Engineer: The target is an EscE/YscE/SsaE family type III secretion needle protein co-chaperone from Pseudomonas: MPIDAITAMAHARANLRHISEAKDSSQLNRLKTGAIGYNQSLLLSGAINQDQLSELSSELEAACQSWIALHP

Our starting minibinder is: SLEEAKKYFRKFQKILADDKELAKLLIEAVENMDDEKEAARLVDELVKKLKKEARKRGISEKGIKIMERVGRKYIDGVLLVFAEYVLSQ

Backbone model:
């Protein structure tokens, strides 16, 4: 049985908080790739559905854009 | 396809939940993710043994290749989700 969606979404969102802590663009890209992989794996496991994956993807992109804006 | 990837992902989750040795290797790999050399060693051992067990259970080479592709692309995410699943059982 997959873990419940509330727990899964909370774990995925914890990854997003790490984005703001990236020291450079190389680390940002590694954290982004890791978050993409984790979110995709949640979908494959059945813990989240496609709508939830889309929501996480939008949040991830927003977090990355915020970082880029703050680190010229 | 997405449905095939989900099917095989869940089959591998079941293998990991059923096999204590594989589950231990999985947890060790996750615990050592910050040590690149040790993580790589543990992941290589896990992948080898997981494929052997999958073949023993009749999982097709197609299914094994699908999971190899998923793992190659998303390895850290796959390990974490598998570990969370195993620990929740």

Where do they meet?

Analyst: Binder helices 1 and 4 lie against the target's helical stretch from Gly37 to Ser45, and the end of helix 4 reaches target His11, Met1 and Pro2. Every structure and binding outcome here is computed, and none is measured experimentally.

Engineer: How does G77A alter the way the binder recognises the target?

Analyst: Predicted recognition worsens sharply, leaving no reliable pose. Binder Gly77 in helix 4 just grazes target Gly37, Tyr38 and Ser41. The helices probably approach too closely there to admit even a methyl group.

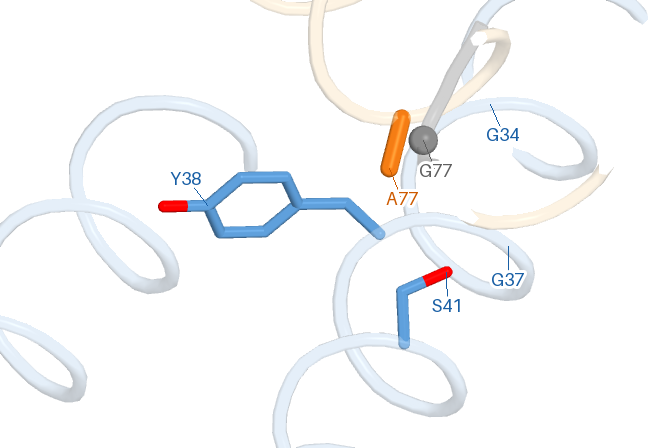
G77A overlaid on the earlier pose near target Gly37, Tyr38 and Ser41, with the old side chain gray, the new orange and target residues blue. Each close-up shows one of several predicted models, with close polar atoms joined by dashes; a bond that most other predictions lack is treated as absent in the text.

Engineer: Weaker or stronger: the binder with Y74F?

Analyst: Much weaker in the prediction, with no dependable placement. Binder Tyr74 in helix 4 rests against target Gly37 and Gln40. Phenylalanine lacks only the hydroxyl, so that group seems important, although no hydrogen bond appears to explain why.

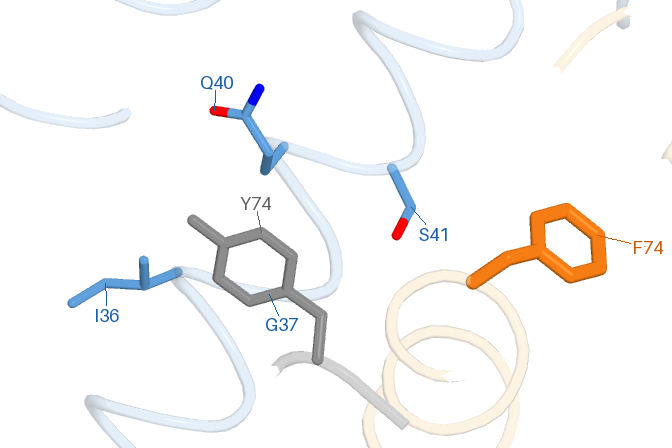
Y74F overlaid on the earlier pose near target Gly37 and Gln40.

Engineer: Is the variant with L80W and E84V worse at binding than the working design?

Analyst: Yes, it is predicted to be far worse, and its position is uncertain. Originally both helix 4 residues touch target Tyr38, and binder Glu84 hydrogen-bonds to it and to target His11. Valine cannot make those bonds and tryptophan may crowd the site, but either change could be responsible.

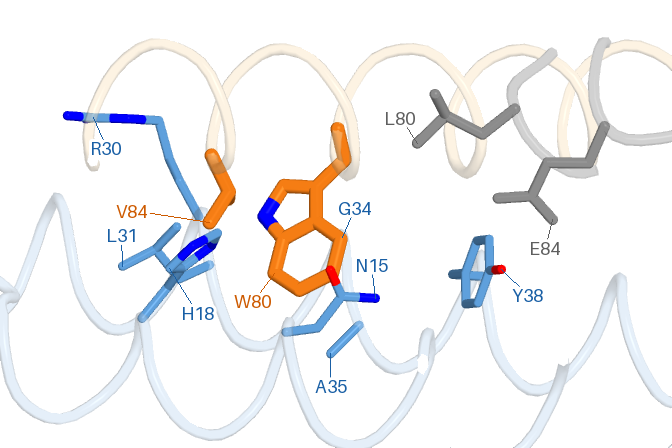
L80W and E84V overlaid on the earlier pose near target Asn15, His18 and Tyr38.

Engineer: Does the Q13P variant bind the target worse than the working design?

Analyst: Yes, far worse as modelled, with no trustworthy pose. Binder Gln13 touches target Ser45 from helix 1. Proline lacks the backbone hydrogen a helix needs, so it probably distorts this part of the binding face.

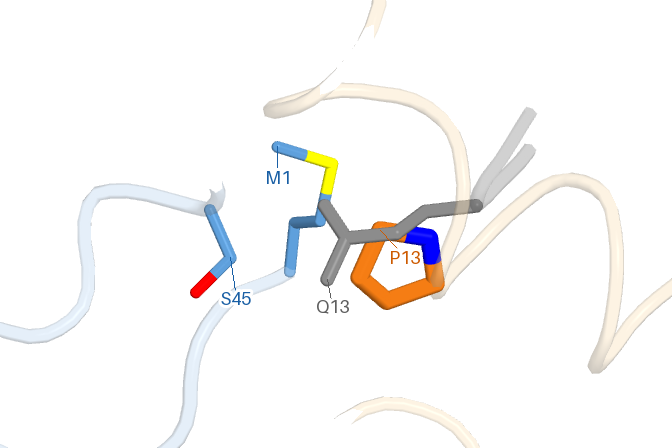
Q13P near target Met1 and Ser45.

Engineer: We are deciding what to keep, so should V70I with L80R bind worse?

Analyst: No, it is expected to bind better, and becomes the working design. In helix 4, binder Ile70 keeps valine's contact with target Leu44. Arg80 lies against target Tyr38, as leucine did, and adds a hydrogen bond to target Asn15. Binder Glu84 also settles against target His11, while binder Leu2 leaves target Leu43. Extra bulk at 70 or extra reach at 80 could each help.

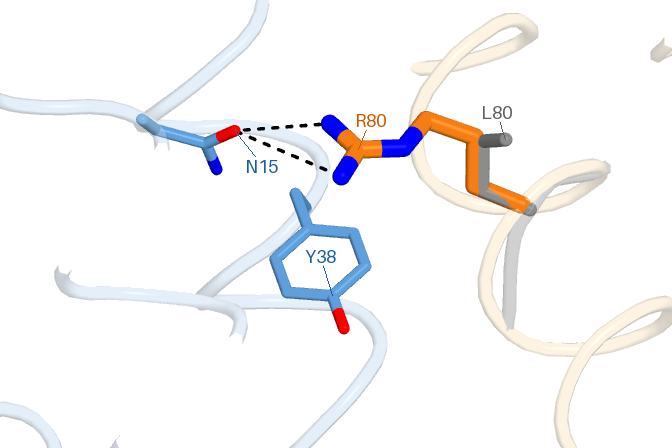
L80R near target Asn15 and Tyr38.

Engineer: What is your verdict on Y74F in this new background: help, hindrance or neither?

Analyst: A large predicted hindrance. The tyrosine still meets target Gly37 and Gln40, whereas the phenylalanine variant cannot be placed with confidence. The two adopted changes do not compensate.

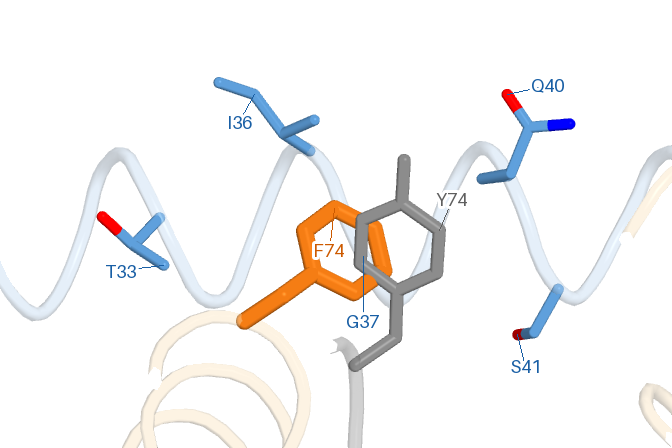
Y74F near target Ile36, Gly37, Gln40 and Ser41.

Engineer: How does L16A affect recognition?

Analyst: Modelled recognition improves, so it joins the working design. Neither leucine nor alanine at this helix 1 position keeps contact with the target. Elsewhere, binder Arg10 now touches target Ser45 and hydrogen-bonds to its backbone, while binder Gln13 loosens from Ser45 and binder Gln89 loses its bond to target Met1. The smaller side chain may let helix 1 sit differently.

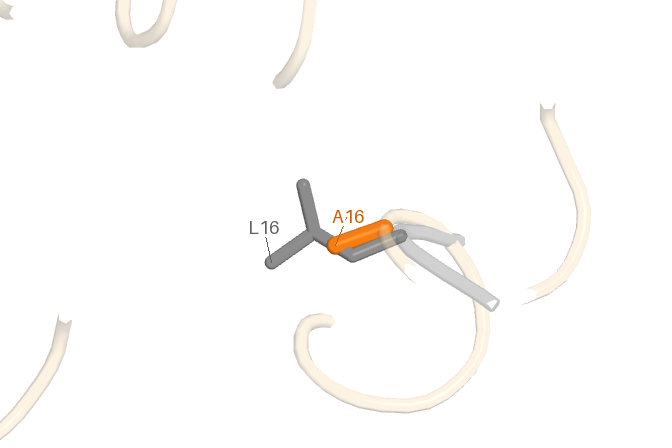
L16A, with no target residue close enough to draw.

Engineer: Weaker or stronger with V81I?

Analyst: Predicted to be much weaker. Isoleucine touches the same target residues as valine does from helix 4: Tyr38, Ser41 and Leu42. However, binder Arg10 loses its hold on target Ser45, and binder Glu84 loses its bond to target His11. An extra carbon in a snug spot may push the neighbouring contacts apart.

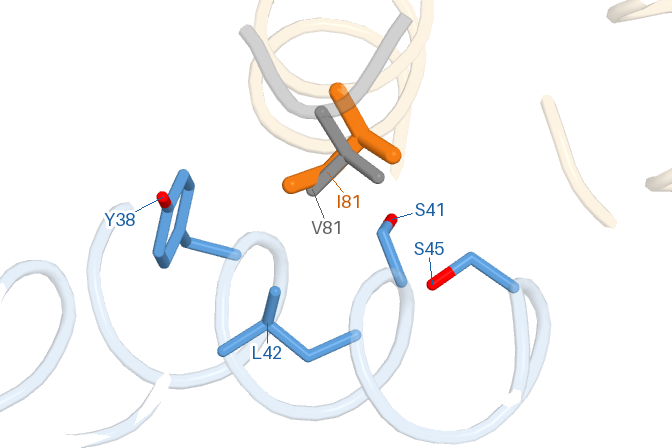
V81I near target Tyr38, Ser41, Leu42 and Ser45.

Engineer: With Ala16 in place, is the Y74F variant worse than the working design?

Analyst: Yes, again far worse by prediction. Tyrosine's contact with target Gly37 and Gln40 gives way to an unsettled pose, so the preference for the hydroxyl persists across backgrounds.

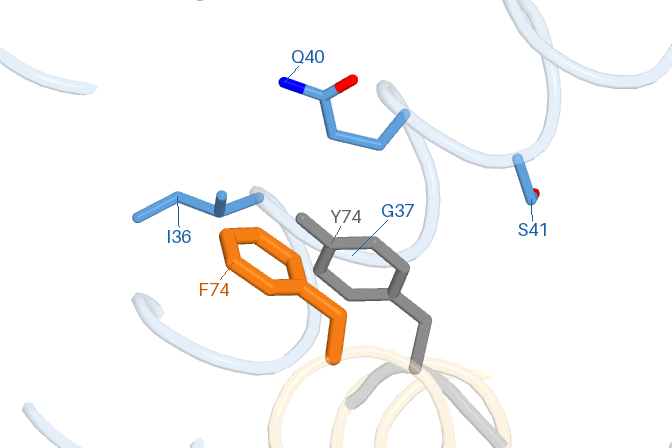
Y74F near target Gly37, Gln40 and Ser41.

Engineer: Is R80K worse at binding the target?

Analyst: No, the predictions are comparable, and Arg80 stays. Both long side chains lie against target Tyr38. Even arginine shows no steady bond to target Asn15 in this comparison, which suggests that bond is dispensable.

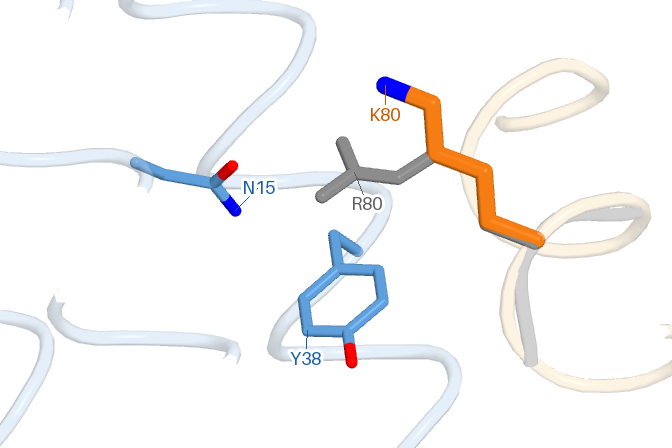
R80K near target Asn15 and Tyr38.

Engineer: Should Y74V bind worse than what we are keeping?

Analyst: Yes, it is expected to be far worse, with no convincing placement. Valine removes both the hydroxyl and the ring that covers target Gly37 and Gln40. A glycine leaves the helix surface exposed, which plausibly suits tyrosine's flat ring better than a short branched group.

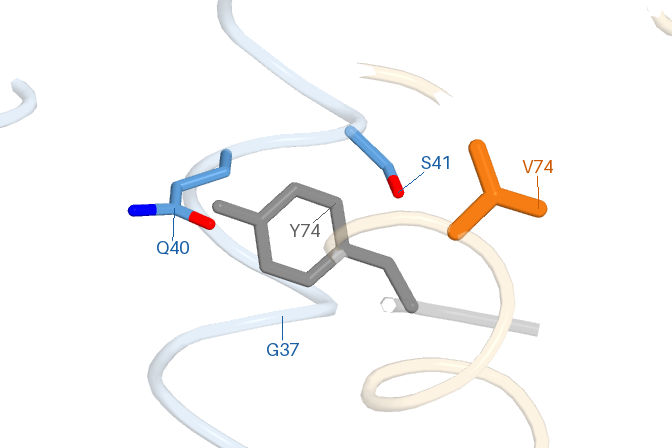
Y74V near target Gly37, Gln40 and Ser41.

Engineer: Are E84D and Y85F together a help, a hindrance or neither?

Analyst: A predicted hindrance. Near the end of helix 4, binder Asp84 keeps the hydrogen bonds to target His11 and Tyr38 but loses glutamate's packing against both. Binder Phe85 still touches target Met1 and Pro2, but has no hydroxyl to bond to Met1's backbone. Either loss could matter.

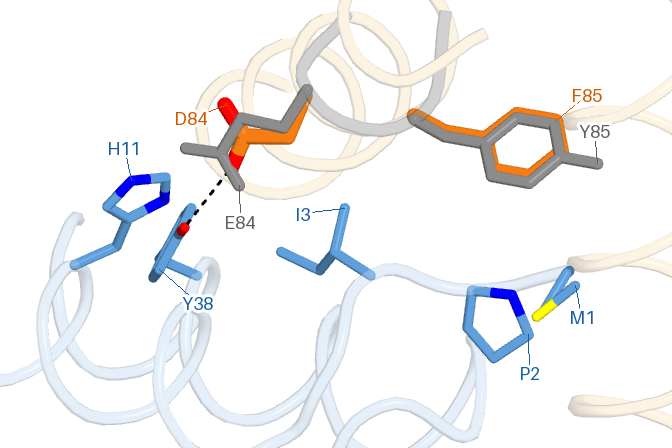
E84D and Y85F near target Met1, Pro2, His11 and Tyr38.

Engineer: What does K6H do to recognition?

Analyst: Computed recognition worsens. Binder Lys6 in helix 1 lies along target Leu43 and Leu44. Histidine trades that for a hydrogen bond to Leu44's backbone, and binder Tyr85 loses its bond to target Met1. Lysine's long hydrocarbon stem probably suits the leucines better.

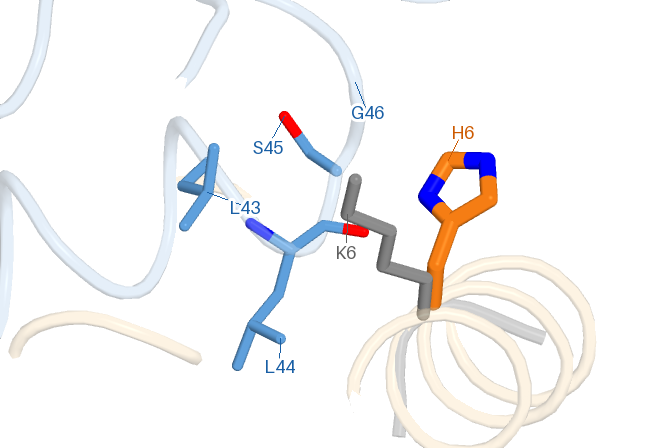
K6H near target Leu43, Leu44 and Ser45.

Engineer: Weaker or stronger with E68S and R80M?

Analyst: Neither, as predicted, so the working design stands. Binder position 68 in helix 4 makes no lasting target contact with either residue. Methionine at 80 keeps arginine's contact with target Tyr38, suggesting that positive charge is optional, though the paired change could mask a difference.

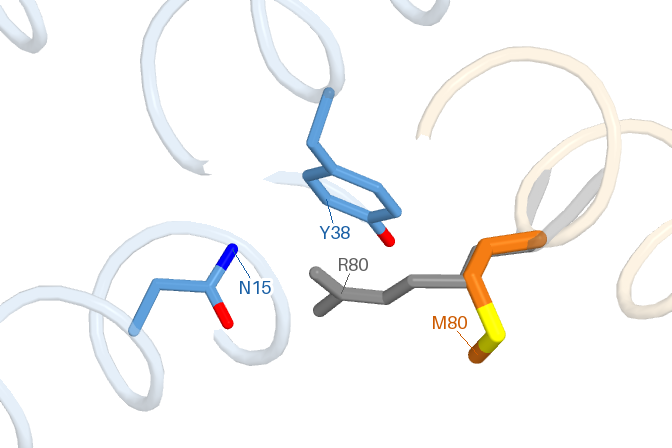
R80M near target Asn15 and Tyr38.

Engineer: Is R80N worse than the working design?

Analyst: Yes, far worse in the prediction, and the pose becomes unreliable. Leucine, arginine, lysine and methionine all offer target Tyr38 a stretch of nonpolar side chain. Short, polar asparagine probably cannot, and it also favors helices less.

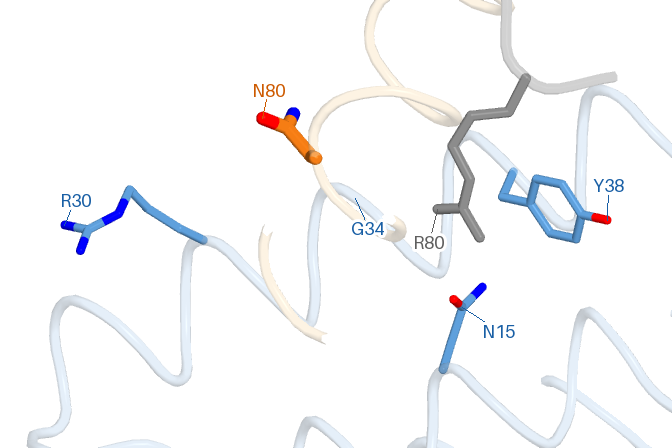
R80N overlaid on the earlier pose near target Asn15 and Tyr38.

Engineer: Does E28K make target binding worse?

Analyst: No, predicted binding is equivalent, and Glu28 stays. This binder position in helix 2 has no steady target contact before or after, which likely explains why reversing its charge matters little.

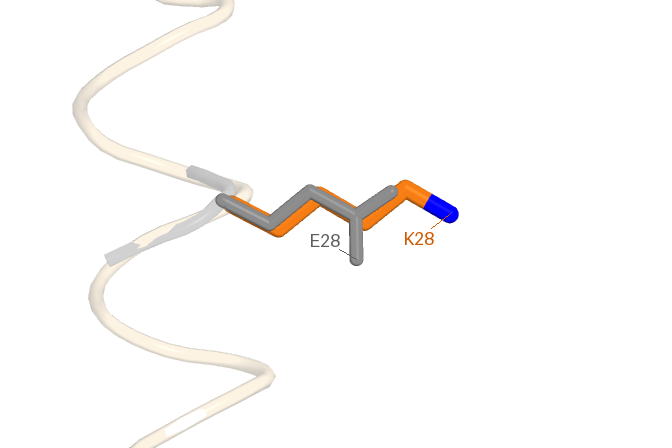
E28K, with no target residue close enough to draw.

Engineer: For deciding what to keep, should Q13M bind worse?

Analyst: No, it is expected to bind better, and we keep it. Binder Gln13 now only brushes target Ser45, whereas methionine sits against it. A flexible, nonpolar side chain that suits a helix may fill this space better. The gain comes despite binder Tyr85 losing its hydrogen bond to target Met1.

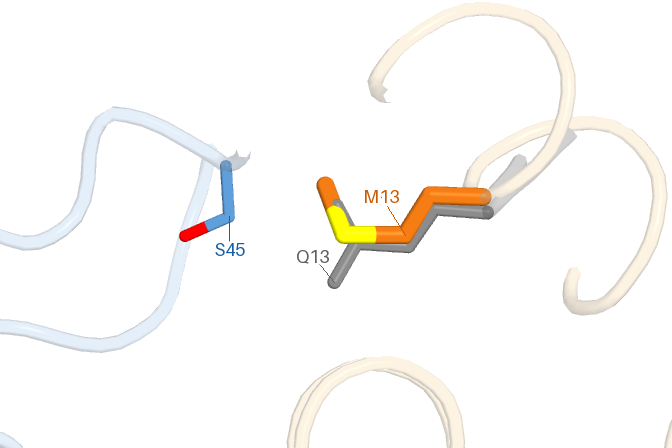
Q13M near target Ser45.

Engineer: Which design comes out best overall?

Analyst: The one carrying Q13M, L16A, V70I and L80R: SLEEAKKYFRKFMKIAADDKELAKLLIEAVENMDDEKEAARLVDELVKKLKKEARKRGISEKGIKIMERIGRKYIDGVLRVFAEYVLSQ

Its modelled interface is confident, and it is predicted to bind far better than the starting design.

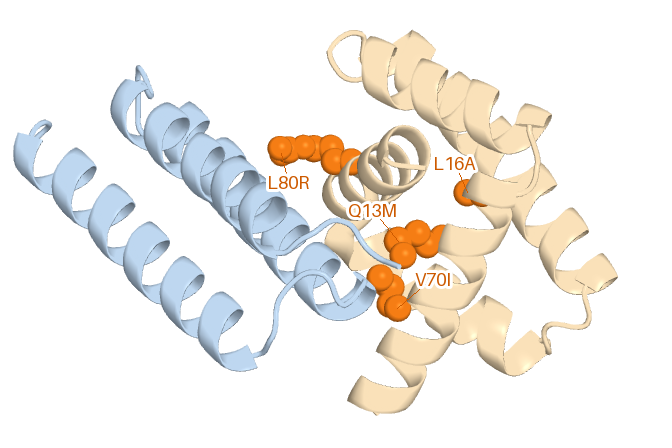
The final complex, with the target pale blue, the binder pale orange and side chains that differ from the start as orange spheres.

Engineer: So what does this target want from a binder?

Analyst: The predictions favor a close fit of helix 4 against target Gly37 to Leu42, with binder Gly77 and Val81 kept small, Tyr74 keeping its hydroxyl, and Val78 making a backbone hydrogen bond to target Ser41. Target Tyr38 is best met by a long side chain at binder position 80, such as arginine or lysine, and by binder Glu84, which also bonds to target His11. Binder Tyr85 covers target Met1 and Pro2.

Around target Leu43 to Ser45, they favor nonpolar contact from binder Lys6, Phe9, Met13 and Ile70, with Arg10 bonding to the target backbone and alanine at binder position 16, away from the interface. They argue against extra bulk at binder positions 77 and 81, phenylalanine or valine at 74, asparagine at 80, histidine at 6, proline at 13, and replacing Glu84 and Tyr85 together with aspartate and phenylalanine.